# Nanobody substitutions at a helical site on a carboxymuconolactone decarboxylase-like protein

A phenylalanine on one of the target's helices stood out in the modelled site, where a tyrosine, a proline and a phenylalanine from the nanobody all met its ring. The target was a carboxymuconolactone decarboxylase-like domain-containing protein.

Target sequence: MYKQIDIDNLQHISPKIYELSKSVLFDDIWQREGLDIKTRCFSTMSVLIAQGRYSQLEWHIKNALKEGIQKEQIQELLIHLVFYVGLPNVISALENISEEI

Starting nanobody (VHH): QVQLVESGGGVVQPGRSLRLSCAASGFTFHYRVMGWYRQAPGKQRELVASIRGPFGDTNYADSVKGRFTISRDNSKNTMYLQMNSLKPEDTAVYYCATRTKSLKTDRWIYHWGQGTQVTVSS

All structures and binding outcomes described here were computational estimates, and none was measured. Residues are numbered sequentially along each chain, not by an antibody scheme. Each variant was built from and compared with the working design, meaning the best design up to that point.

## 1. His30Glu and Arg99His

Combining His30Glu in CDR1 with Arg99His in CDR3 gave a large predicted loss. Binder His30 had hydrogen-bonded to target Asn63 and rested against Lys66 and Glu67, whereas Arg99 had only grazed target Gln31. The variant could not be placed reliably on the target. A carboxylate beside Glu67 may have been repelled, but the effects of the two substitutions could not be separated.

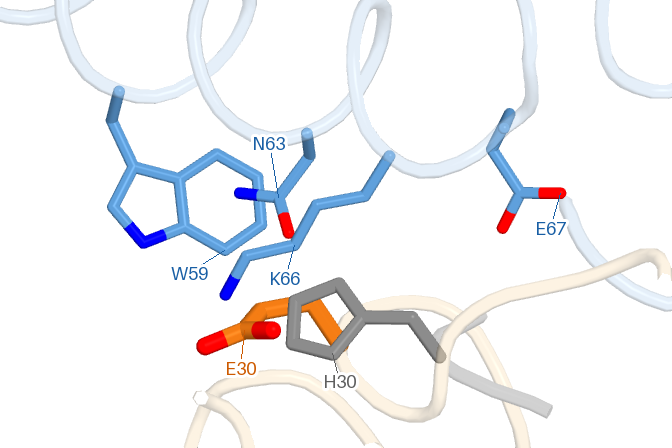
His30Glu is shown with the old side chain in gray, the new one in orange, and target Trp59, Asn63, Lys66 and Glu67 in blue. The close-ups each come from a single predicted structure, whose polar contacts are dashed; the description keeps to bonds found in a majority of the models.

## 2. Arg32Asn

The CDR1 substitution Arg32Asn produced a poorer predicted binder. The arginine had lain against target Ile37, and the shorter, polar asparagine was probably less able to cover that nonpolar side chain. No dependable model of the complex emerged to check this.

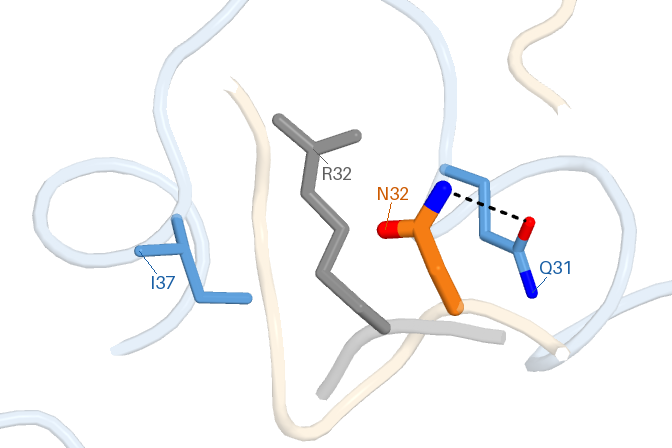
Binder Arg32Asn is shown with target Gln31 and Ile37.

## 3. His30Gln

His30Gln was predicted to be strongly deleterious. The variant's binding geometry was uncertain, leaving only the old contacts to interpret. Glutamine can form hydrogen bonds and carries no charge, so repulsion could not explain this loss. The flat histidine ring may have been needed to bond with target Asn63 while also fitting against Lys66 and Glu67.

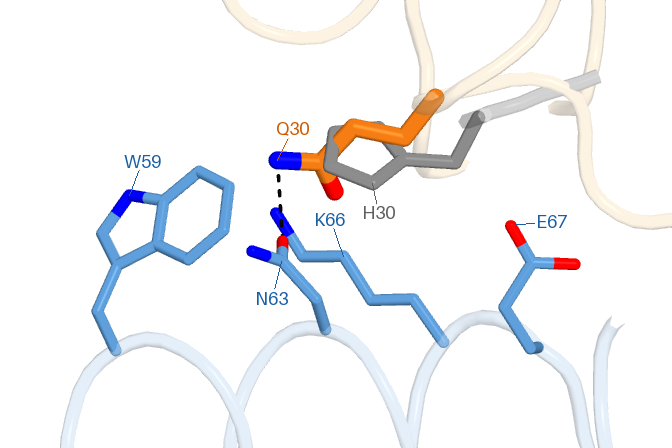
His30Gln appears beside target Trp59, Asn63, Lys66 and Glu67.

## 4. Pro54Leu

With Pro54Leu in CDR2, the nanobody was a much poorer predicted binder. Proline had nestled against target Phe26, Trp59 and Asn63, and the variant found no convincing placement. Leucine is also nonpolar, which suggested that the compact ring, or its restraint on the loop backbone, was what suited this spot.

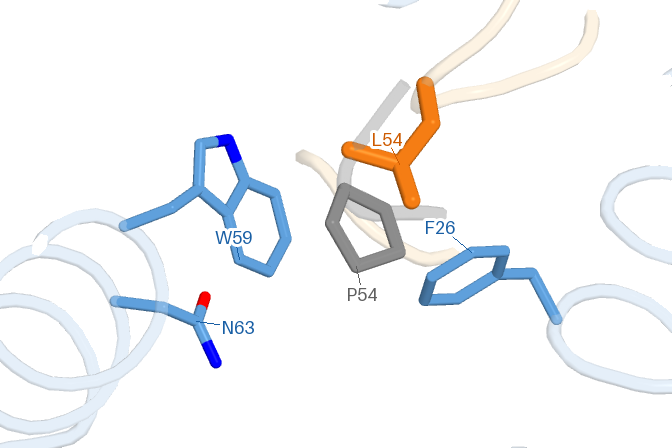
Pro54Leu is drawn with target Phe26, Trp59 and Asn63.

## 5. Trp108Asp

Trp108Asp in CDR3 was predicted to be neutral. Tryptophan had leaned on target Asp28 and Gln31, while aspartate made no lasting contact, and the salt bridge from binder Lys101 to Asp28 disappeared. In possible compensation, binder Val33 gained a backbone hydrogen bond to target Gln31, Arg99 bonded to the backbone of target Asp27, and Thr100 settled against target Glu33. The substitution was not kept.

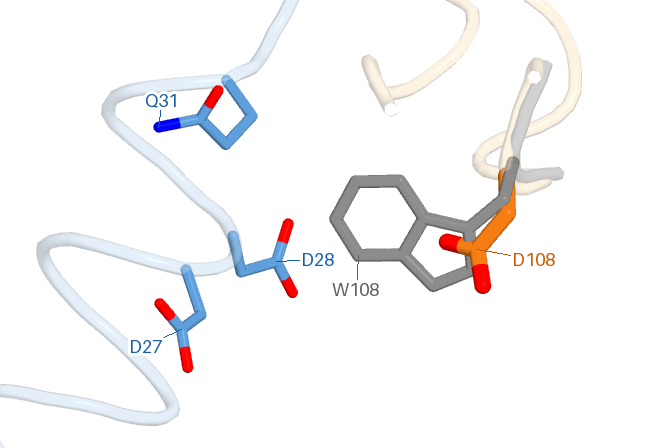
Trp108Asp is shown near target Asp27, Asp28 and Gln31.

## 6. His30Gln and Asp57Glu

Pairing His30Gln with the CDR2 substitution Asp57Glu was predicted to be damaging. Binder Asp57 had formed a salt bridge with target Lys22, and glutamate kept that charge on a longer arm. The loss was milder than with His30Gln alone, but without a trustworthy structure the contacts could not say why.

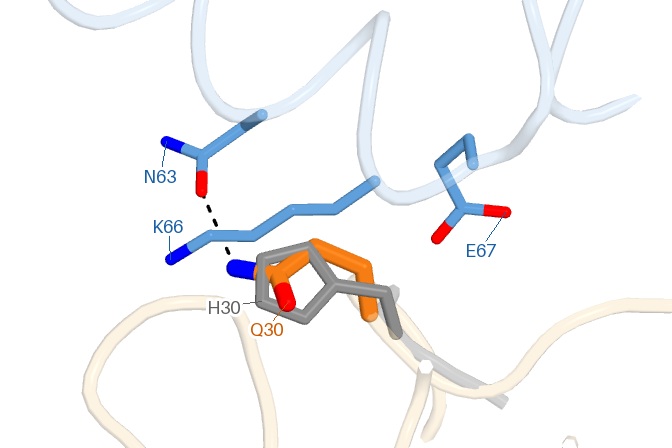
His30Gln is shown with target Asn63, Lys66 and Glu67.

## 7. Tyr31Ser and Thr100Arg

Tyr31Ser in CDR1 and Thr100Arg in CDR3 together brought a large predicted loss. Binder Tyr31 had sat among target Phe26, Trp30, Ile37, Cys41, Asn63 and Glu67, and Thr100 had hydrogen-bonded to target Glu33. Serine would probably leave that largely nonpolar pocket unfilled. However, the complex was not modelled with confidence, and the arginine may have contributed.

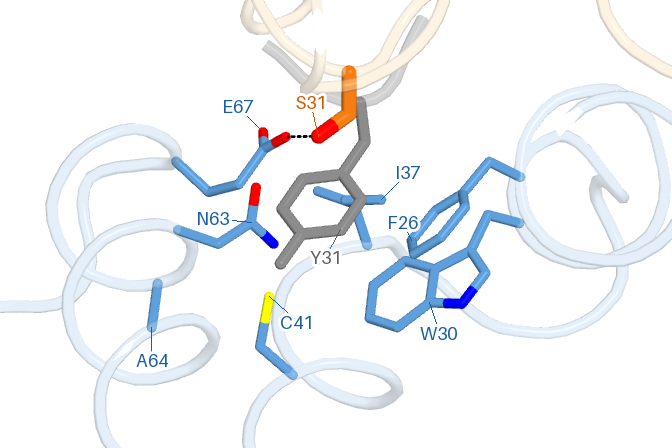
Tyr31Ser is drawn among target Phe26, Trp30, Ile37, Cys41, Asn63, Ala64 and Glu67.

## 8. Thr28Asn and Thr100Ala

The variant carrying Thr28Asn in CDR1 and Thr100Ala was a far poorer predicted binder. Each threonine had hydrogen-bonded to a target glutamate, Thr28 to Glu67 and Thr100 to Glu33. Alanine has no hydroxyl, and asparagine holds its donor at a different reach. The new contacts were unresolved, and either change could have been responsible.

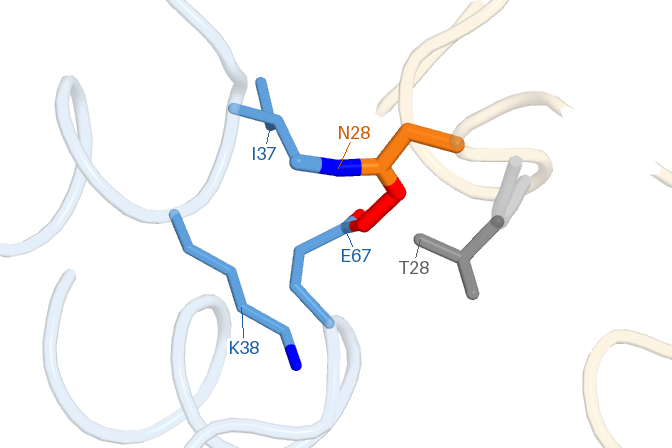
Thr28Asn appears with target Ile37, Lys38 and Glu67.

## 9. Pro54Asp

Pro54Asp was predicted to be severely damaging. No reliable arrangement replaced the proline's contacts with target Phe26, Trp59 and Asn63. Burying a charge against aromatic rings is generally costly, but leucine had also fared badly, so the loss of proline's shape or rigidity was the likelier common cause.

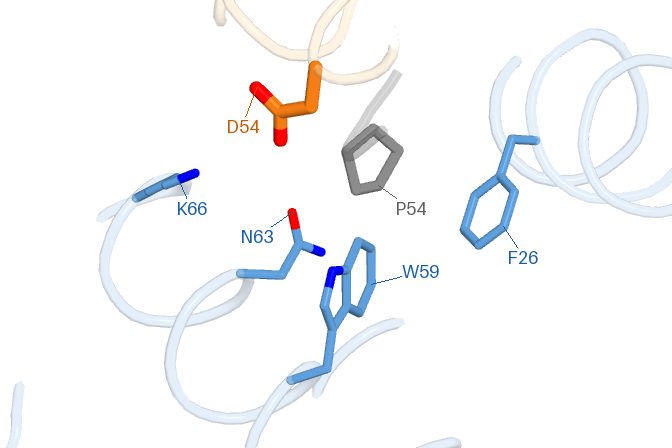
Pro54Asp is shown beside target Phe26, Trp59, Asn63 and Lys66.

## 10. Tyr31Trp

Tyr31Trp led to a predicted loss, and the starting sequence remained the working design. Although tryptophan kept an aromatic ring, the variant had no well-defined position on the target. The pocket lined by target Phe26, Trp30, Ile37 and Cys41 seemed to prefer the shape of tyrosine.

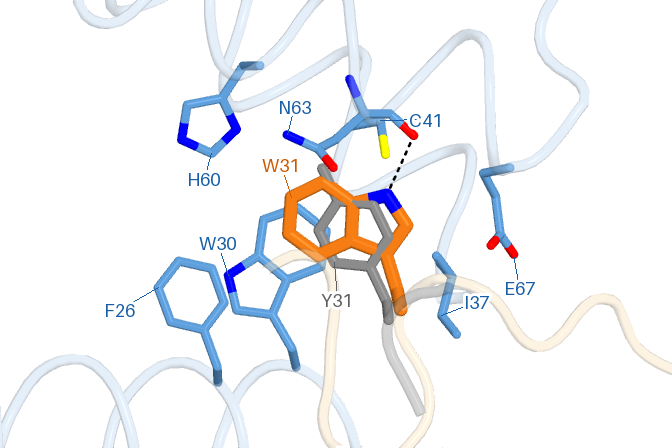
Tyr31Trp is drawn among target Phe26, Trp30, Ile37, Cys41, His60, Asn63 and Glu67.

## 11. Arg52His

Arg52His in CDR2 was predicted to be advantageous and entered the working design. Arginine had formed a salt bridge with target Asp27 but also held its positive charge close to target Lys22. Histidine, shorter and mostly uncharged, touched and hydrogen-bonded to Asp27 without contacting the lysine. Relief of that repulsion plausibly outweighed the lost salt bridge.

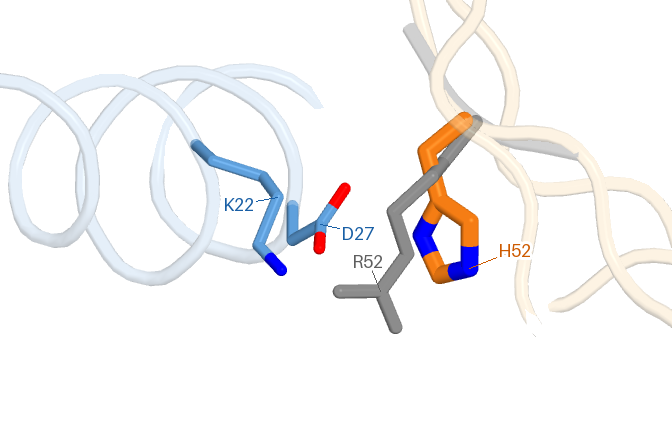
Arg52His is shown with target Lys22 and Asp27.

## 12. Thr28Gly and Leu103Ser

Thr28Gly with Leu103Ser in CDR3 gave a predicted gain, and both were carried forward. Glycine gave up the threonine's hydrogen bonds to target Glu67. Leucine had rested on target Glu33, whereas serine hydrogen-bonded to the backbone of neighbouring Gly34. Binder Thr100 also closed against Glu33, while Val33 lost contact with target Gln31. A small hydroxyl side chain may have suited this target loop, though neither substitution was tested alone.

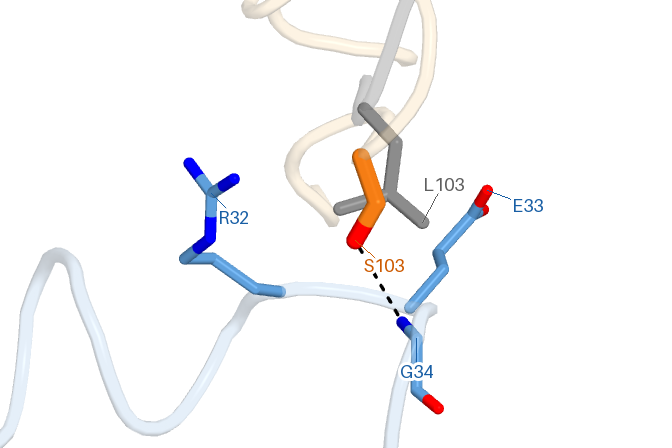
Leu103Ser appears beside target Arg32, Glu33 and Gly34.

## 13. Arg32Pro

Binder Arg32Pro was predicted to be highly deleterious. Proline lost the contact with target Ile37 and only brushed Gln31. Binder His30 and Pro54 both parted from target Asn63, although Tyr31, His52 and Trp108 picked up contacts elsewhere. As with asparagine, uncovering Ile37 probably carried a cost, and proline may also have distorted CDR1.

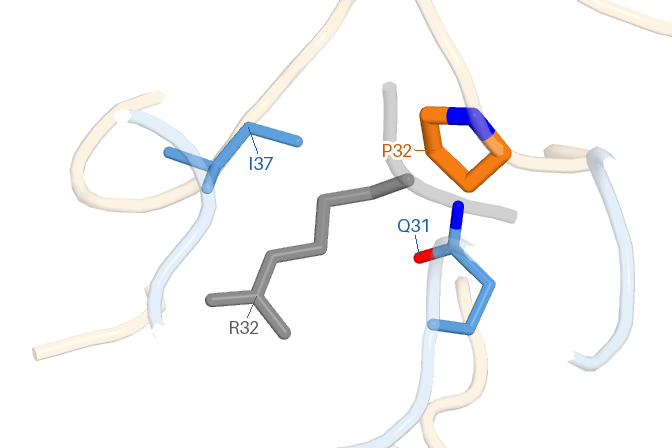
Binder Arg32Pro is drawn with target Gln31 and Ile37.

## 14. Trp108Tyr

Trp108Tyr was predicted to be tolerated, with no clear change, and was not adopted. Tryptophan had lain against target Gln31 in the working design, while tyrosine scarcely reached Asp27. Together with variant 5, this suggested that the interface depended little on the large ring.

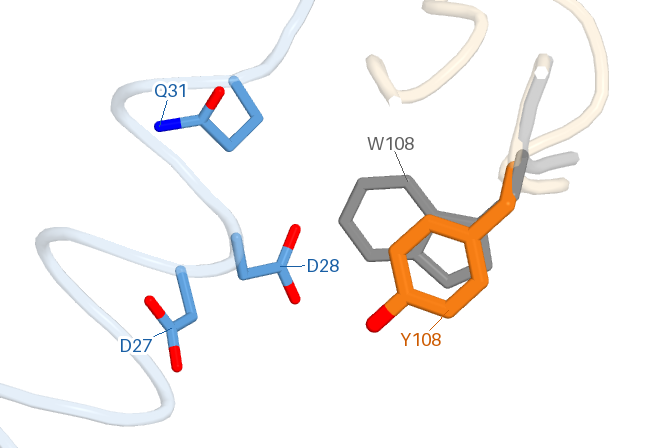
Trp108Tyr is shown near target Asp27, Asp28 and Gln31.

## 15. Tyr31Trp

Tyr31Trp, now made in the updated working design, again yielded a poorer predicted binder. Tryptophan retained the tyrosine's contacts, reached target Trp59 and His60, and hydrogen-bonded to the backbone of Asn63. Binder Trp108 gained contact with target Asp28, but His30 no longer lay against target Glu67. The contacts did not readily explain the loss, though the larger ring may have crowded the pocket.

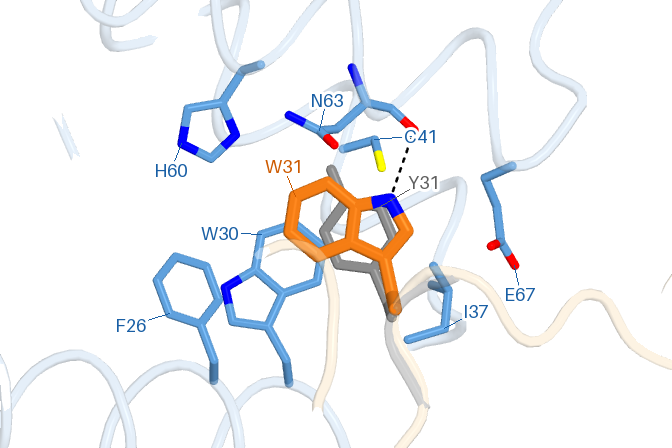
Tyr31Trp appears with target Phe26, Trp30, Ile37, Cys41, His60, Asn63 and Glu67.

## 16. Phe29Leu and Trp108Asp

Phe29Leu in CDR1 combined with Trp108Asp was predicted to be beneficial, and both were kept. Binder residue 29 only skimmed target Glu67 before and after, and Asp108 dropped the tryptophan's contact with target Gln31. Binder Val33 and Lys101 now met Gln31, and Arg99 bonded to the backbone of target Asp27, while Lys101 lost its contact and salt bridge with target Asp28.

Trp108Asp alone had been neutral in the starting design. The gain could therefore have come from Leu29, from the pairing, or from the substitutions adopted in between.

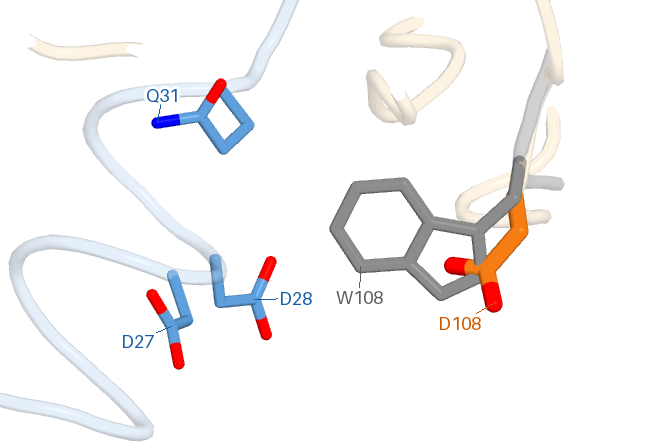
Trp108Asp is drawn beside target Asp27, Asp28 and Gln31.

## The best predicted design

Variant 16 was the best overall and a far better predicted binder than the start. It carried Thr28Gly, Phe29Leu, Arg52His, Leu103Ser and Trp108Asp, and its interface was modelled with confidence.

Final sequence: QVQLVESGGGVVQPGRSLRLSCAASGFGLHYRVMGWYRQAPGKQRELVASIHGPFGDTNYADSVKGRFTISRDNSKNTMYLQMNSLKPEDTAVYYCATRTKSSKTDRDIYHWGQGTQVTVSS

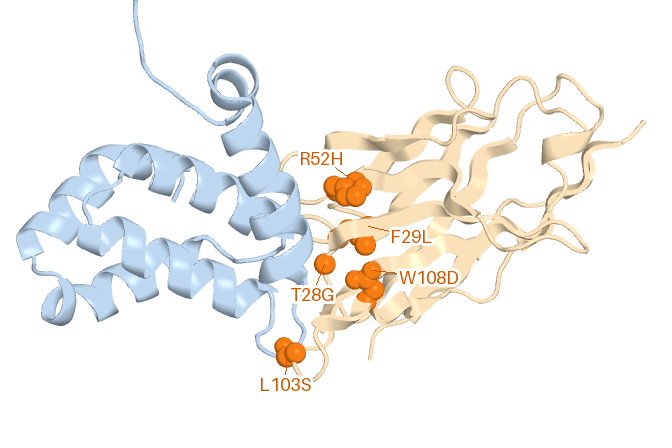
The whole final complex is shown with the target in pale blue, the binder in pale orange, and the side chains that differ from the start as orange spheres.

## What this target wants from a binder

The predictions favored a close fit to the target's helices. In CDR1, this meant His30 against target Asn63 and Glu67, Tyr31 in the pocket by target Phe26 and Trp30, and a long Arg32 over target Ile37. In CDR2, it meant a compact Pro54 against target Phe26 and Trp59. Binder Phe55 covered a broad adjoining surface and Asp57 paired with target Lys22, though the first was never varied and the second never varied alone.

Around this core, the predictions favored a mostly uncharged hydrogen-bonding residue at binder position 52, where target Asp27 lay near Lys22. They also favored Gly28 with Ser103, and Leu29 with Asp108, each as a pair. In CDR3, the polar residues Thr100, Lys101, Ser103, Asp106 and His111 engaged the target loop from Arg32 to Gly34, while position 108 needed no aromatic ring.

The predictions argued against replacing binder His30 or Pro54, enlarging Tyr31, putting asparagine or proline at position 32, or holding a positive charge beside target Lys22. Shrinking Tyr31 and replacing Thr100 also looked risky, although that evidence came only from paired substitutions.